The site on this HTH iclR-type domain-containing protein poses a mixed chemical problem. A helix sets aliphatic side chains beside charged ones, and a nearby strand offers backbone groups for hydrogen bonding. A binder has to cover the nonpolar surface while finding partners for the polar groups it takes out of water.

Target sequence: MNWLDRLSVRELRALRFLREKPQGASLKEISDSLGIPPSSAHGLMQKLLALNLVDKNGQGKYYLTKAGEQVLEKIGAIITG

Starting nanobody (VHH): EVQLVESGGGTVQPGGSLRLSCEVSGTIPSILGYGWDRQAPGKQRELVATINNKGRTKYADSVKGRFAISRDKDKNTVYLEMNNLKPEDTAVYYCDVLSIDYETETFLLSWGQGTQVTVSS

The two are predicted to dock like this:
Amino acid sequence: MNWLDRLSVRELRALRFLREKPQGASLKEISDSLGIPPSSAHGLMQKLLALNLVDKNGQGKYYLTKAGEQVLEKIGAIITG
Amino acid sequence: EVQLVESGGGTVQPGGSLRLSCEVSGTIPSILGYGWDRQAPGKQRELVATINNKGRTKYADSVKGRFAISRDKDKNTVYLEMNNLKPEDTAVYYCDVLSIDYETETFLLSWGQGTQVTVSS
Repeated sequence: MNWLDRLSVRELRALRFLREKPQGASLKEISDSLGIPPSSAHGLMQKLLALNLVDKNGQGKYYLTKAGEQVLEKIGAIITG
Repeated sequence: EVQLVESGGGTVQPGGSLRLSCEVSGTIPSILGYGWDRQAPGKQRELVATINNKGRTKYADSVKGRFAISRDKDKNTVYLEMNNLKPEDTAVYYCDVLSIDYETETFLLSWGQGTQVTVSS
């Protein structure tokens, strides 16, 4: 039996935002897009990093991993159906 | 706890057909839908098909028209009918379930162990 970690609605919104940013997004861009404080955006990104759904490059930009893209694709396909 | 067990894999000639089954059991939050993914050696895992709790289906372009996902509500079983199989369909096929815990507003995605499908002449 296999379980993936759970994702909140806010975390899903962050993943959707990052999908539109193939070059990556800064913490400020994530904070602004979601309408949340930078400290909240930071905590959210730390969880997504730990889940290997996002990664961070040497310029401090966050982007989706392949796992993040796959999770987003699966959830989106089911929810929007 | 959710348990997913895939079956029905095997070896078939090009042009052949297979039917995969996925038995879903255990205690789970509200189910939103099911899916099938596949992963071939050396390739990335890819979405094959989904079916949501309203019965709406979606398919990857590479399998559209050849594969059909369905479910048996009475048995908590999900199927993938695969027709006109091609060598590029060779992969391990995984069943998955998406559920939501409304109390915590949290999505859960669970996967099975996979079943091998091999299409070879």

All structures here are computed, and each effect on binding is judged from a prediction model's assessment of the interface, not measured. Numbering runs sequentially along each chain, without an antibody scheme.

In the starting model, binder D37 and D96 form salt bridges with target K74, while binder T50, N52 and L98 gather around target I78. In CDR3, F107 pairs its backbone with target L7 and rests against target V9, L12 and I79. Each step modifies the incumbent, the best design so far, and is compared with it. All changes are in the binder.

## Step 1: P29, G33, T50, S110

P29R, G33E, T50A and S110D give a large predicted loss, and the variant cannot be placed confidently. Of the original residues, only T50 makes substantial contact, with target A77 and I78. Alanine would shrink that contact, and glutamate at 33 would bring charge near nonpolar I78; either may contribute.

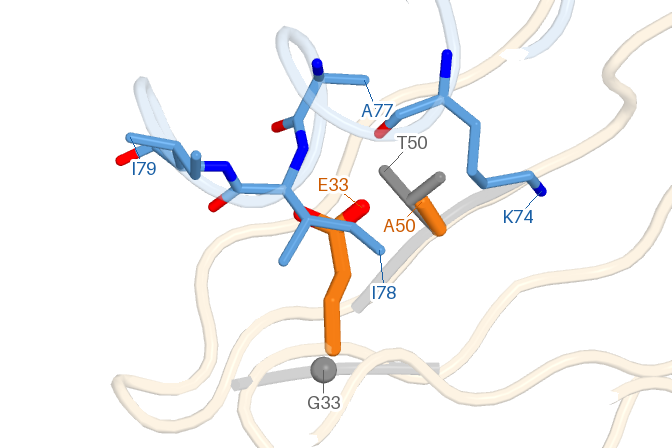
G33E and T50A overlaid on the earlier pose, with old side chains gray, new ones orange, and target K74, A77, I78 and I79 blue. In every panel, a dashed line is a polar contact in that particular model; a bond that most other predictions lack is treated as absent in the text.

## Step 2: G33, L98

With G33A and L98Y, the design ranks far lower. L98 lies against target I75 and I78, and G33 just grazes I78. No reliable pose emerges, but enlarging both residues plausibly crowds the helix.

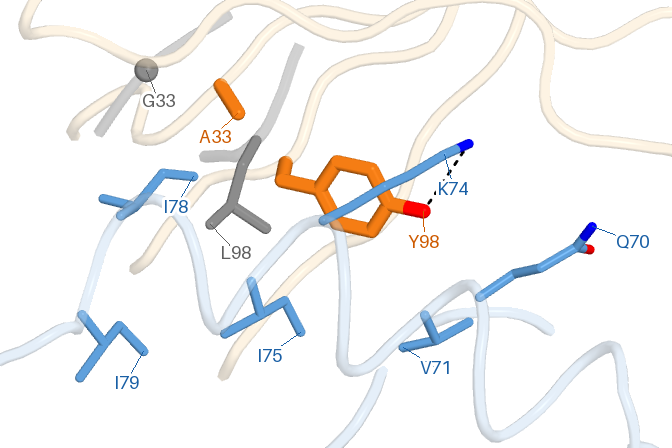
L98Y and G33A near target K74, I75, I78 and I79.

## Step 3: G33, N52

G33T and N52D bring a large predicted loss, leaving the binding geometry uncertain. The incumbent's N52 hydrogen-bonds to the backbone of target I78. Aspartate has no side-chain donor to offer a carbonyl, though the added bulk at 33 could matter as much.

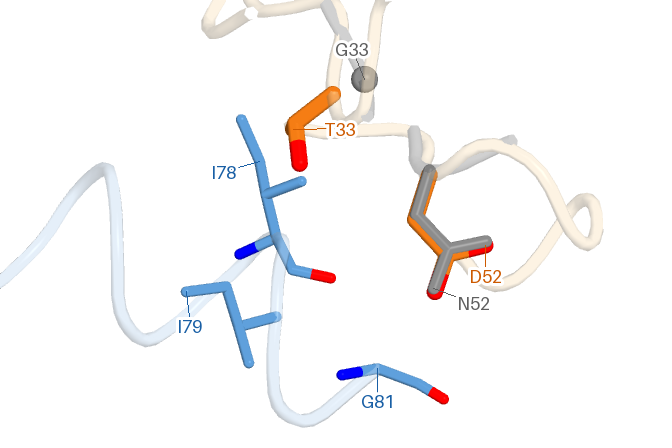
N52D and G33T superimposed on the earlier pose, with target I78, I79 and G81.

## Step 4: Y34, G35, L109, S110

The combination of Y34L, G35Q, L109K and S110M ranks far lower and yields no dependable pose. L109 normally leans on target K74, so lysine there could set like charges together. The other changes cannot be excluded as causes.

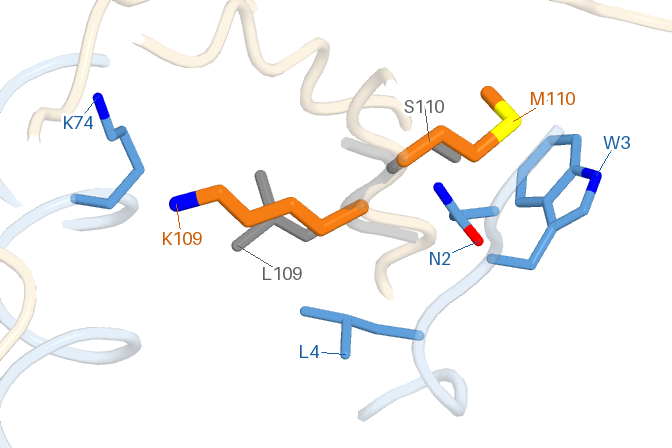
L109K and S110M on the earlier pose, beside target N2, W3, L4 and K74.

## Step 5: R56, K58, L98, S110

R56L, K58R, L98I and S110V leave the ranking essentially level and are not kept. R58 adds hydrogen bonds to target T80 and the G81 backbone, while I98 retains target I75 and I78 and reaches K74. Polar bonds at a chain end may be worth little when water competes for them.

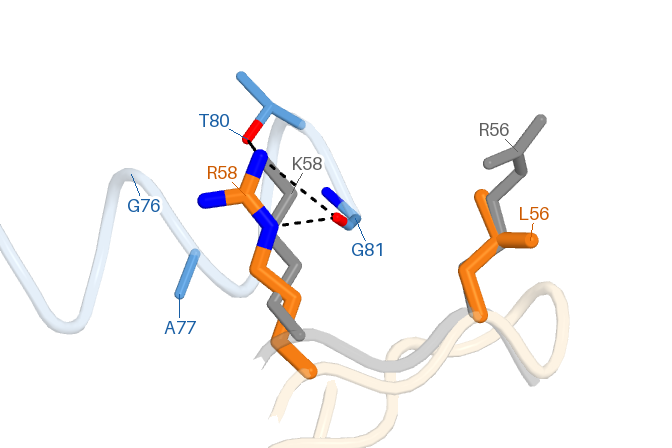
K58R and R56L beside target A77, T80 and G81.

## Step 6: L32, L108

L32V with L108P produces a large predicted loss. L32 only brushes target I78, whereas L108 lies against target R6, next to the backbone pairing made by binder F107. Proline restricts the backbone and removes an amide hydrogen, so it may distort this stretch, though no trustworthy pose is available to show it.

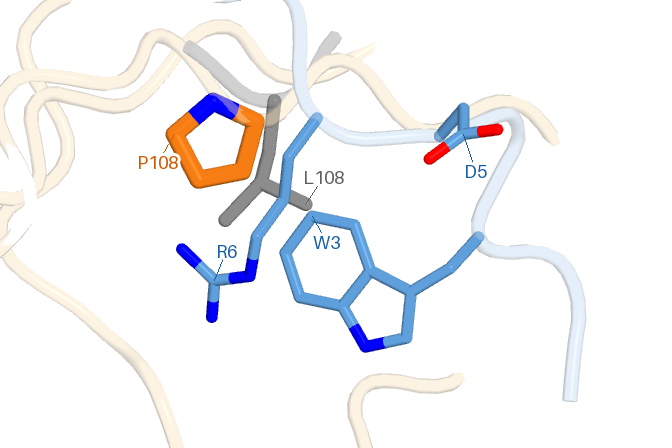
L108P with target W3, D5 and R6.

## Step 7: T106, L108

T106P and L108F rank lower, and the starting design remains the incumbent. Both original residues touch target R6, and T106 also meets target L7. The variant's placement is uncertain; a constrained backbone or a bulky ring may fit poorly along the strand.

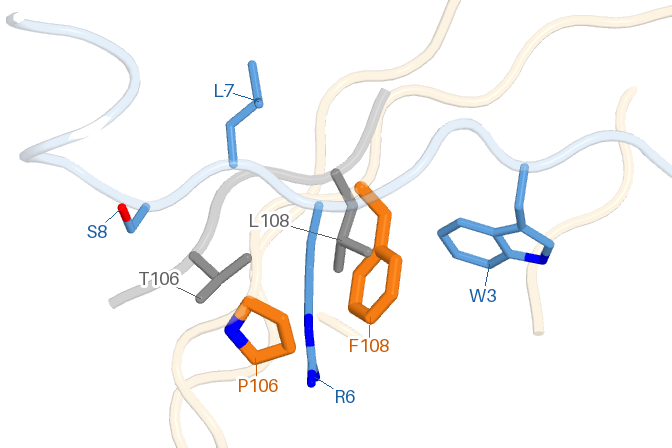
L108F and T106P overlaid on the earlier pose, with target W3, R6, L7 and S8.

## Step 8: G35, S110

G35N and S110M give a predicted gain and are carried forward. Where glycine has no steady contact, N35 hydrogen-bonds to the backbone of target K74 and lies against I78. M110 only skims target N2 and W3. Meanwhile, binder N52 gives up its bond and packing with target I78, and binder T106 leaves target R6. The new amide anchor is the likelier source of the gain, but neither change is tested alone.

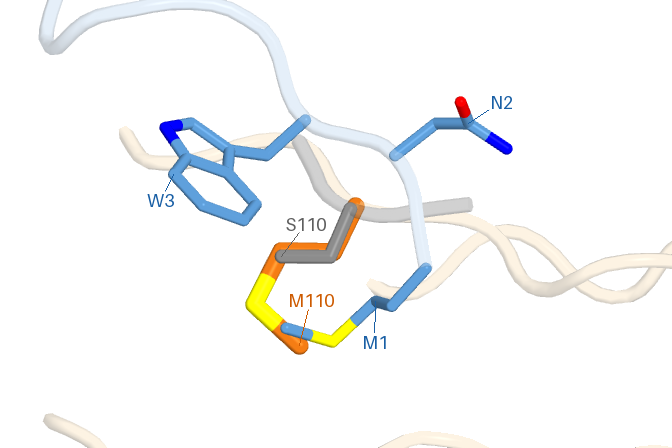
S110M beside target M1, N2 and W3.

## Step 9: G33, F107

G33V and F107W rank far below the new incumbent, with no convincing pose. An indole may be too large for the space F107 occupies among target V9, L12 and I79. Valine at 33 could also obstruct the approach to target I78.

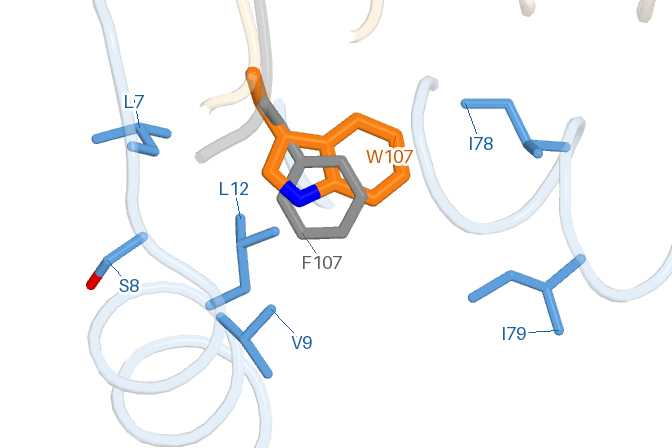
F107W among target L7, V9, L12 and I79.

## Step 10: P29, K58, D96, M110

P29Y, K58L, D96Y and M110H cause a large predicted loss, and the complex is no longer well defined. The clearest suspect is D96Y, which removes a carboxylate paired with target K74 and puts a large neutral ring in its place.

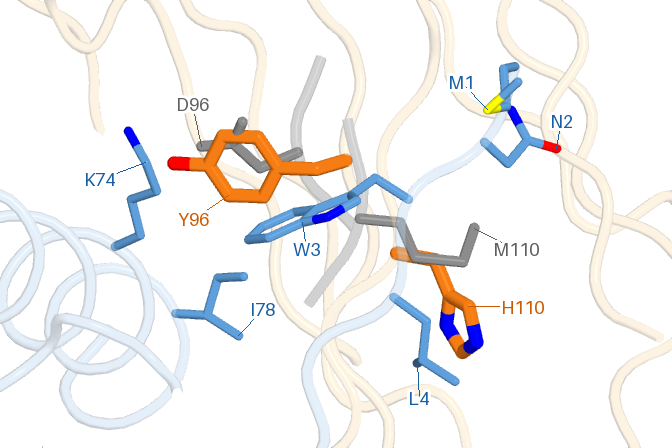
M110H and D96Y with target N2, W3, K74 and I78.

## Step 11: N35, T50, T106, F107

A variant carrying N35W, T50D, T106W and F107Y ranks far lower and cannot be positioned reliably. Tryptophan at 35 removes the amide bonded to the target K74 backbone, and aspartate at 50 would put charge against target A77 and I78. With the strand-facing residues altered too, no single change can be blamed.

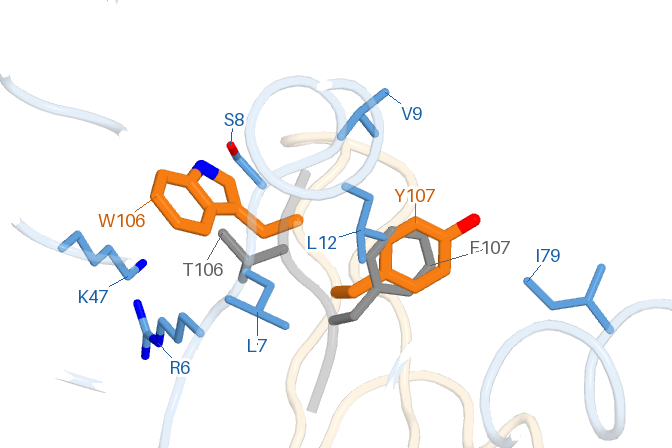
F107Y and T106W near target R6, L7, V9 and L12.

## Step 12: L32, L109

L32N and L109I amount to a predicted loss. N32 remains marginal at target I78, and I109 adds target I75 to its K74 contact. However, the incumbent's backbone hydrogen bond between binder E105 and target V9 disappears, and binder T106 shifts from target S8 to R6. Poorer strand pairing may outweigh the added packing.

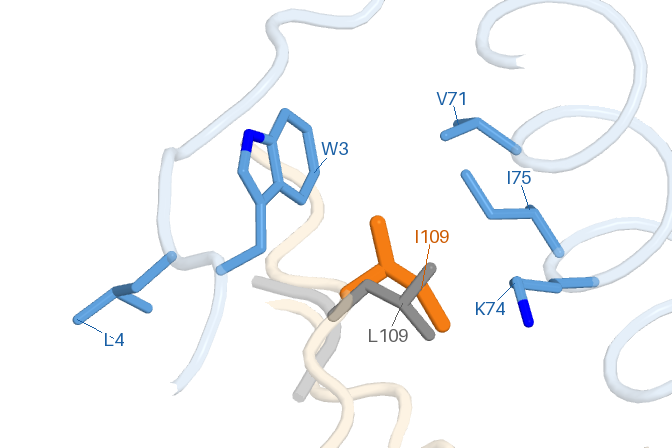
L109I with target L4, V71, K74 and I75.

## Step 13: L32, K58, L98, L108

Together, L32N, K58R, L98F and L108G rank far lower. F98 keeps target I75 and I78, but both it and binder F107 lose target I79. The bond from binder E105 to target V9 is again missing. A rigid ring at 98 and a flexible glycine at 108 may unsettle CDR3.

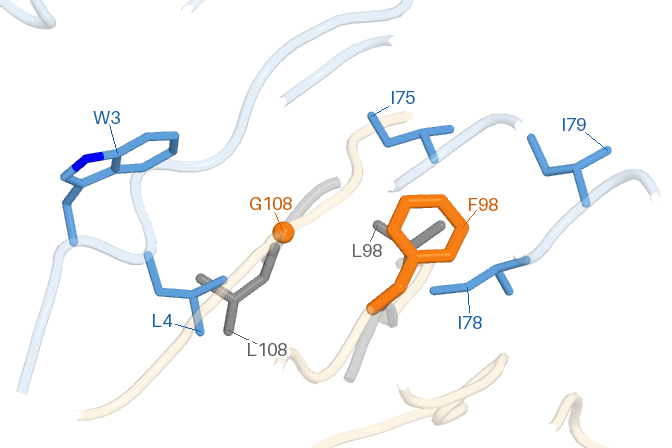
L98F and L108G with target L4, I75, I78 and I79.

## Step 14: G33, E105, F107, L108

G33D, E105D, F107M and L108Y lead to a large predicted loss with no settled pose. Methionine removes the ring that meets target V9, L12 and I79, and aspartate at 33 would carry charge toward target I78. Both are plausible costs.

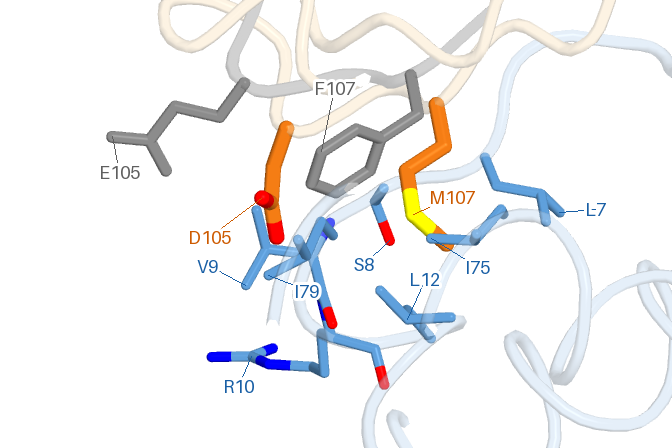
F107M and E105D placed on the earlier pose, with target L7, V9, L12 and I79.

## Step 15: G33, R56, E105, F107

After G33S, R56K, E105K and F107T, the design ranks far lower, its placement unresolved. Threonine is probably too small and polar to cover the patch beneath F107. E105 bonds to target V9 through its backbone, so that contact says little about the charge reversal.

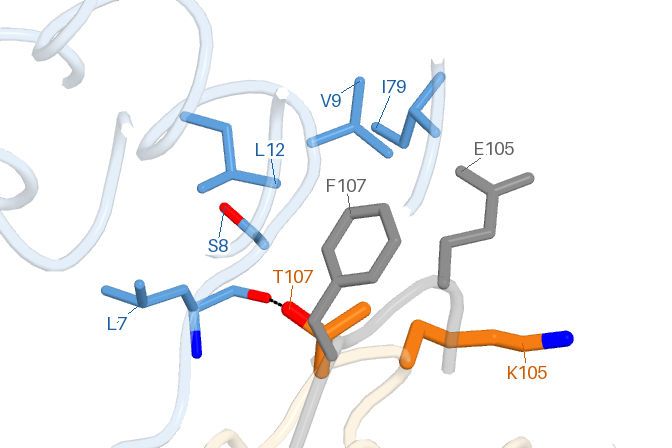
F107T and E105K near target L7, V9, L12 and I79.

## Step 16: T50, L98

T50V and L98V result in a large predicted loss. V50 preserves the contacts with target A77 and I78, but V98 reaches only I78, losing I75 and I79. This suggests that position 98 needs length as well as hydrophobicity, although the missing hydroxyl at 50 may also count.

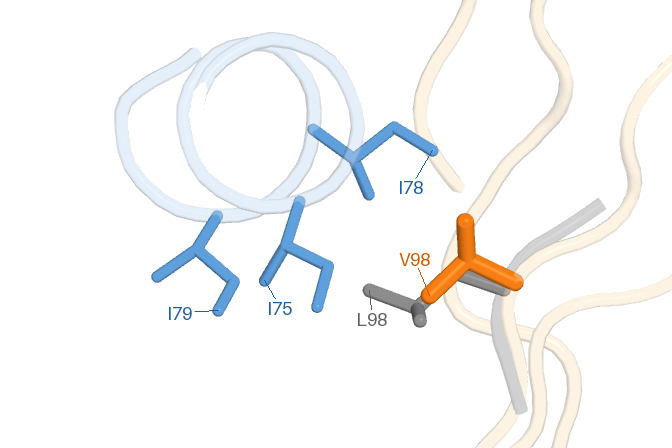
L98V beside target I75, I78 and I79.

## Step 17: I100, T106

The variant with I100F and T106S ranks higher and becomes the incumbent. I100 has no consistent partner, whereas F100 settles against target V9. S106 touches target R6 in place of L7 and S8. Elsewhere, binder L47 picks up target E73, and binder M110 reaches target M1. Covering more nonpolar surface with a ring is a reasonable explanation, though the serine's share is unknown.

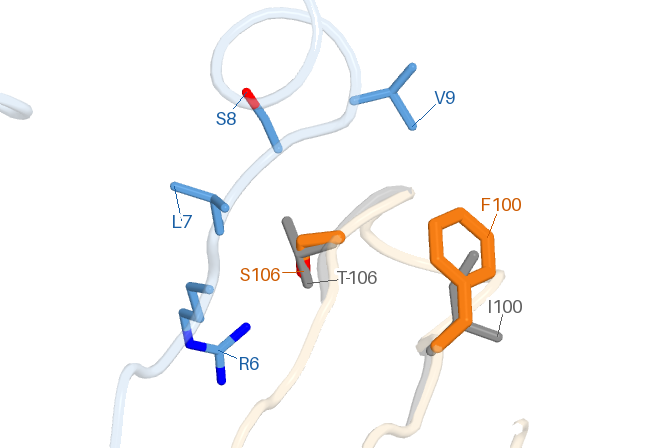
T106S and I100F with target R6, L7, S8 and V9.

## Step 18: N52, K58

N52P and K58H make no appreciable difference to the ranking, so the incumbent stands. Position 52 is only lightly engaged before and after. H58 stays against target G81 but lacks lysine's hydrogen bond to T80, again suggesting that bonds at this edge contribute little.

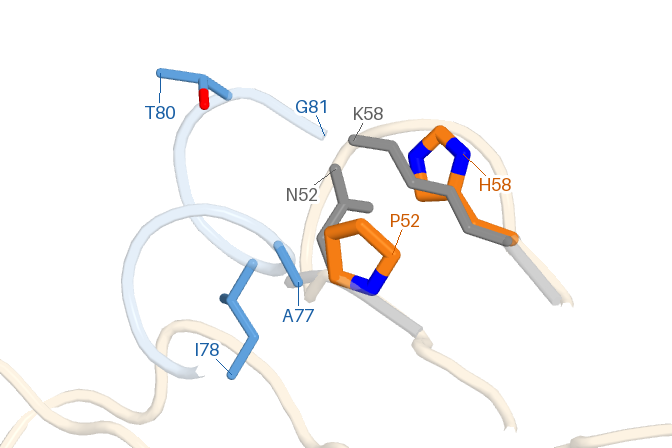
K58H and N52P near target A77, I78, T80 and G81.

## Step 19: T104, S106, F107, L108

T104K, S106T, F107Y and L108I bring a predicted gain and are kept. K104 has no steady partner, and the restored T106 meets target R6 and L7. Y107 loses target I79 and a backbone bond to R6, but retains the L7 bond and the packing with V9 and L12. I108 lies against target L4 and R6 instead of D5.

The neighboring backbone pairing also shifts: binder L109 bonds to target D5 in place of target L4, and the binder's own L4 gains a backbone hydrogen bond to target N2. The gain may reflect a better fit along the whole strand.

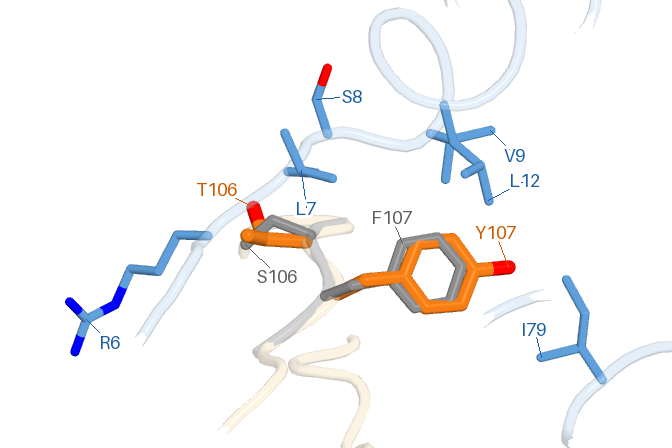
F107Y and S106T with target R6, L7, V9, L12 and I79.

## The resulting design

The best design overall comes from step 19 and ranks far higher than the start, with a confidently predicted interface. It carries G35N, I100F, T104K, F107Y, L108I and S110M.

Final sequence: EVQLVESGGGTVQPGGSLRLSCEVSGTIPSILGYNWDRQAPGKQRELVATINNKGRTKYADSVKGRFAISRDKDKNTVYLEMNNLKPEDTAVYYCDVLSFDYEKETYILMWGQGTQVTVSS

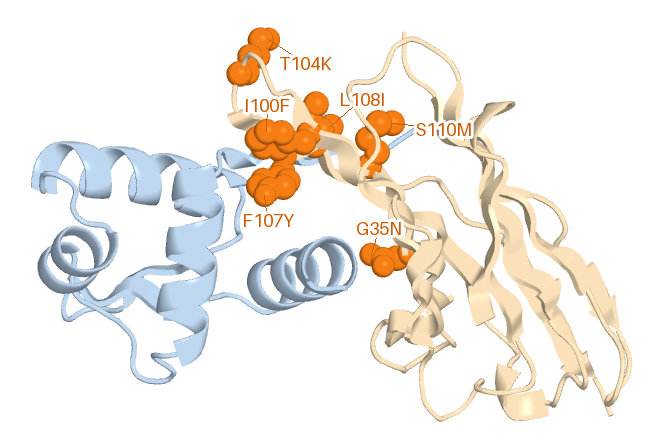
The final complex, with the target pale blue, the binder pale orange and side chains that differ from the start as orange spheres.

Along the helix, the predictions favor carboxylates at binder 37 and 96 for the charge of target K74, and a small amide at 35 for its backbone. They favor threonine at 50 and leucine at 98 around target I78, with isoleucine apparently tolerated at 98.

Along the strand, they favor an extended binder backbone, with E105, Y107, L109 and W111 pairing with target V9, L7, D5 and W3, respectively. Phenylalanine at binder 100 and phenylalanine or tyrosine at 107 cover the patch around target V9. Leucine or isoleucine suits 108, and leucine suits 109.

The predictions disfavor proline at binder 106 or 108, a shorter or aromatic residue at 98, a nonaromatic one at 107, and removal of the acid at 96. Every variant replacing binder G33 ranks far lower, so glycine is the cautious choice there. Because all changes come in groups, these preferences remain inferences about predicted binding.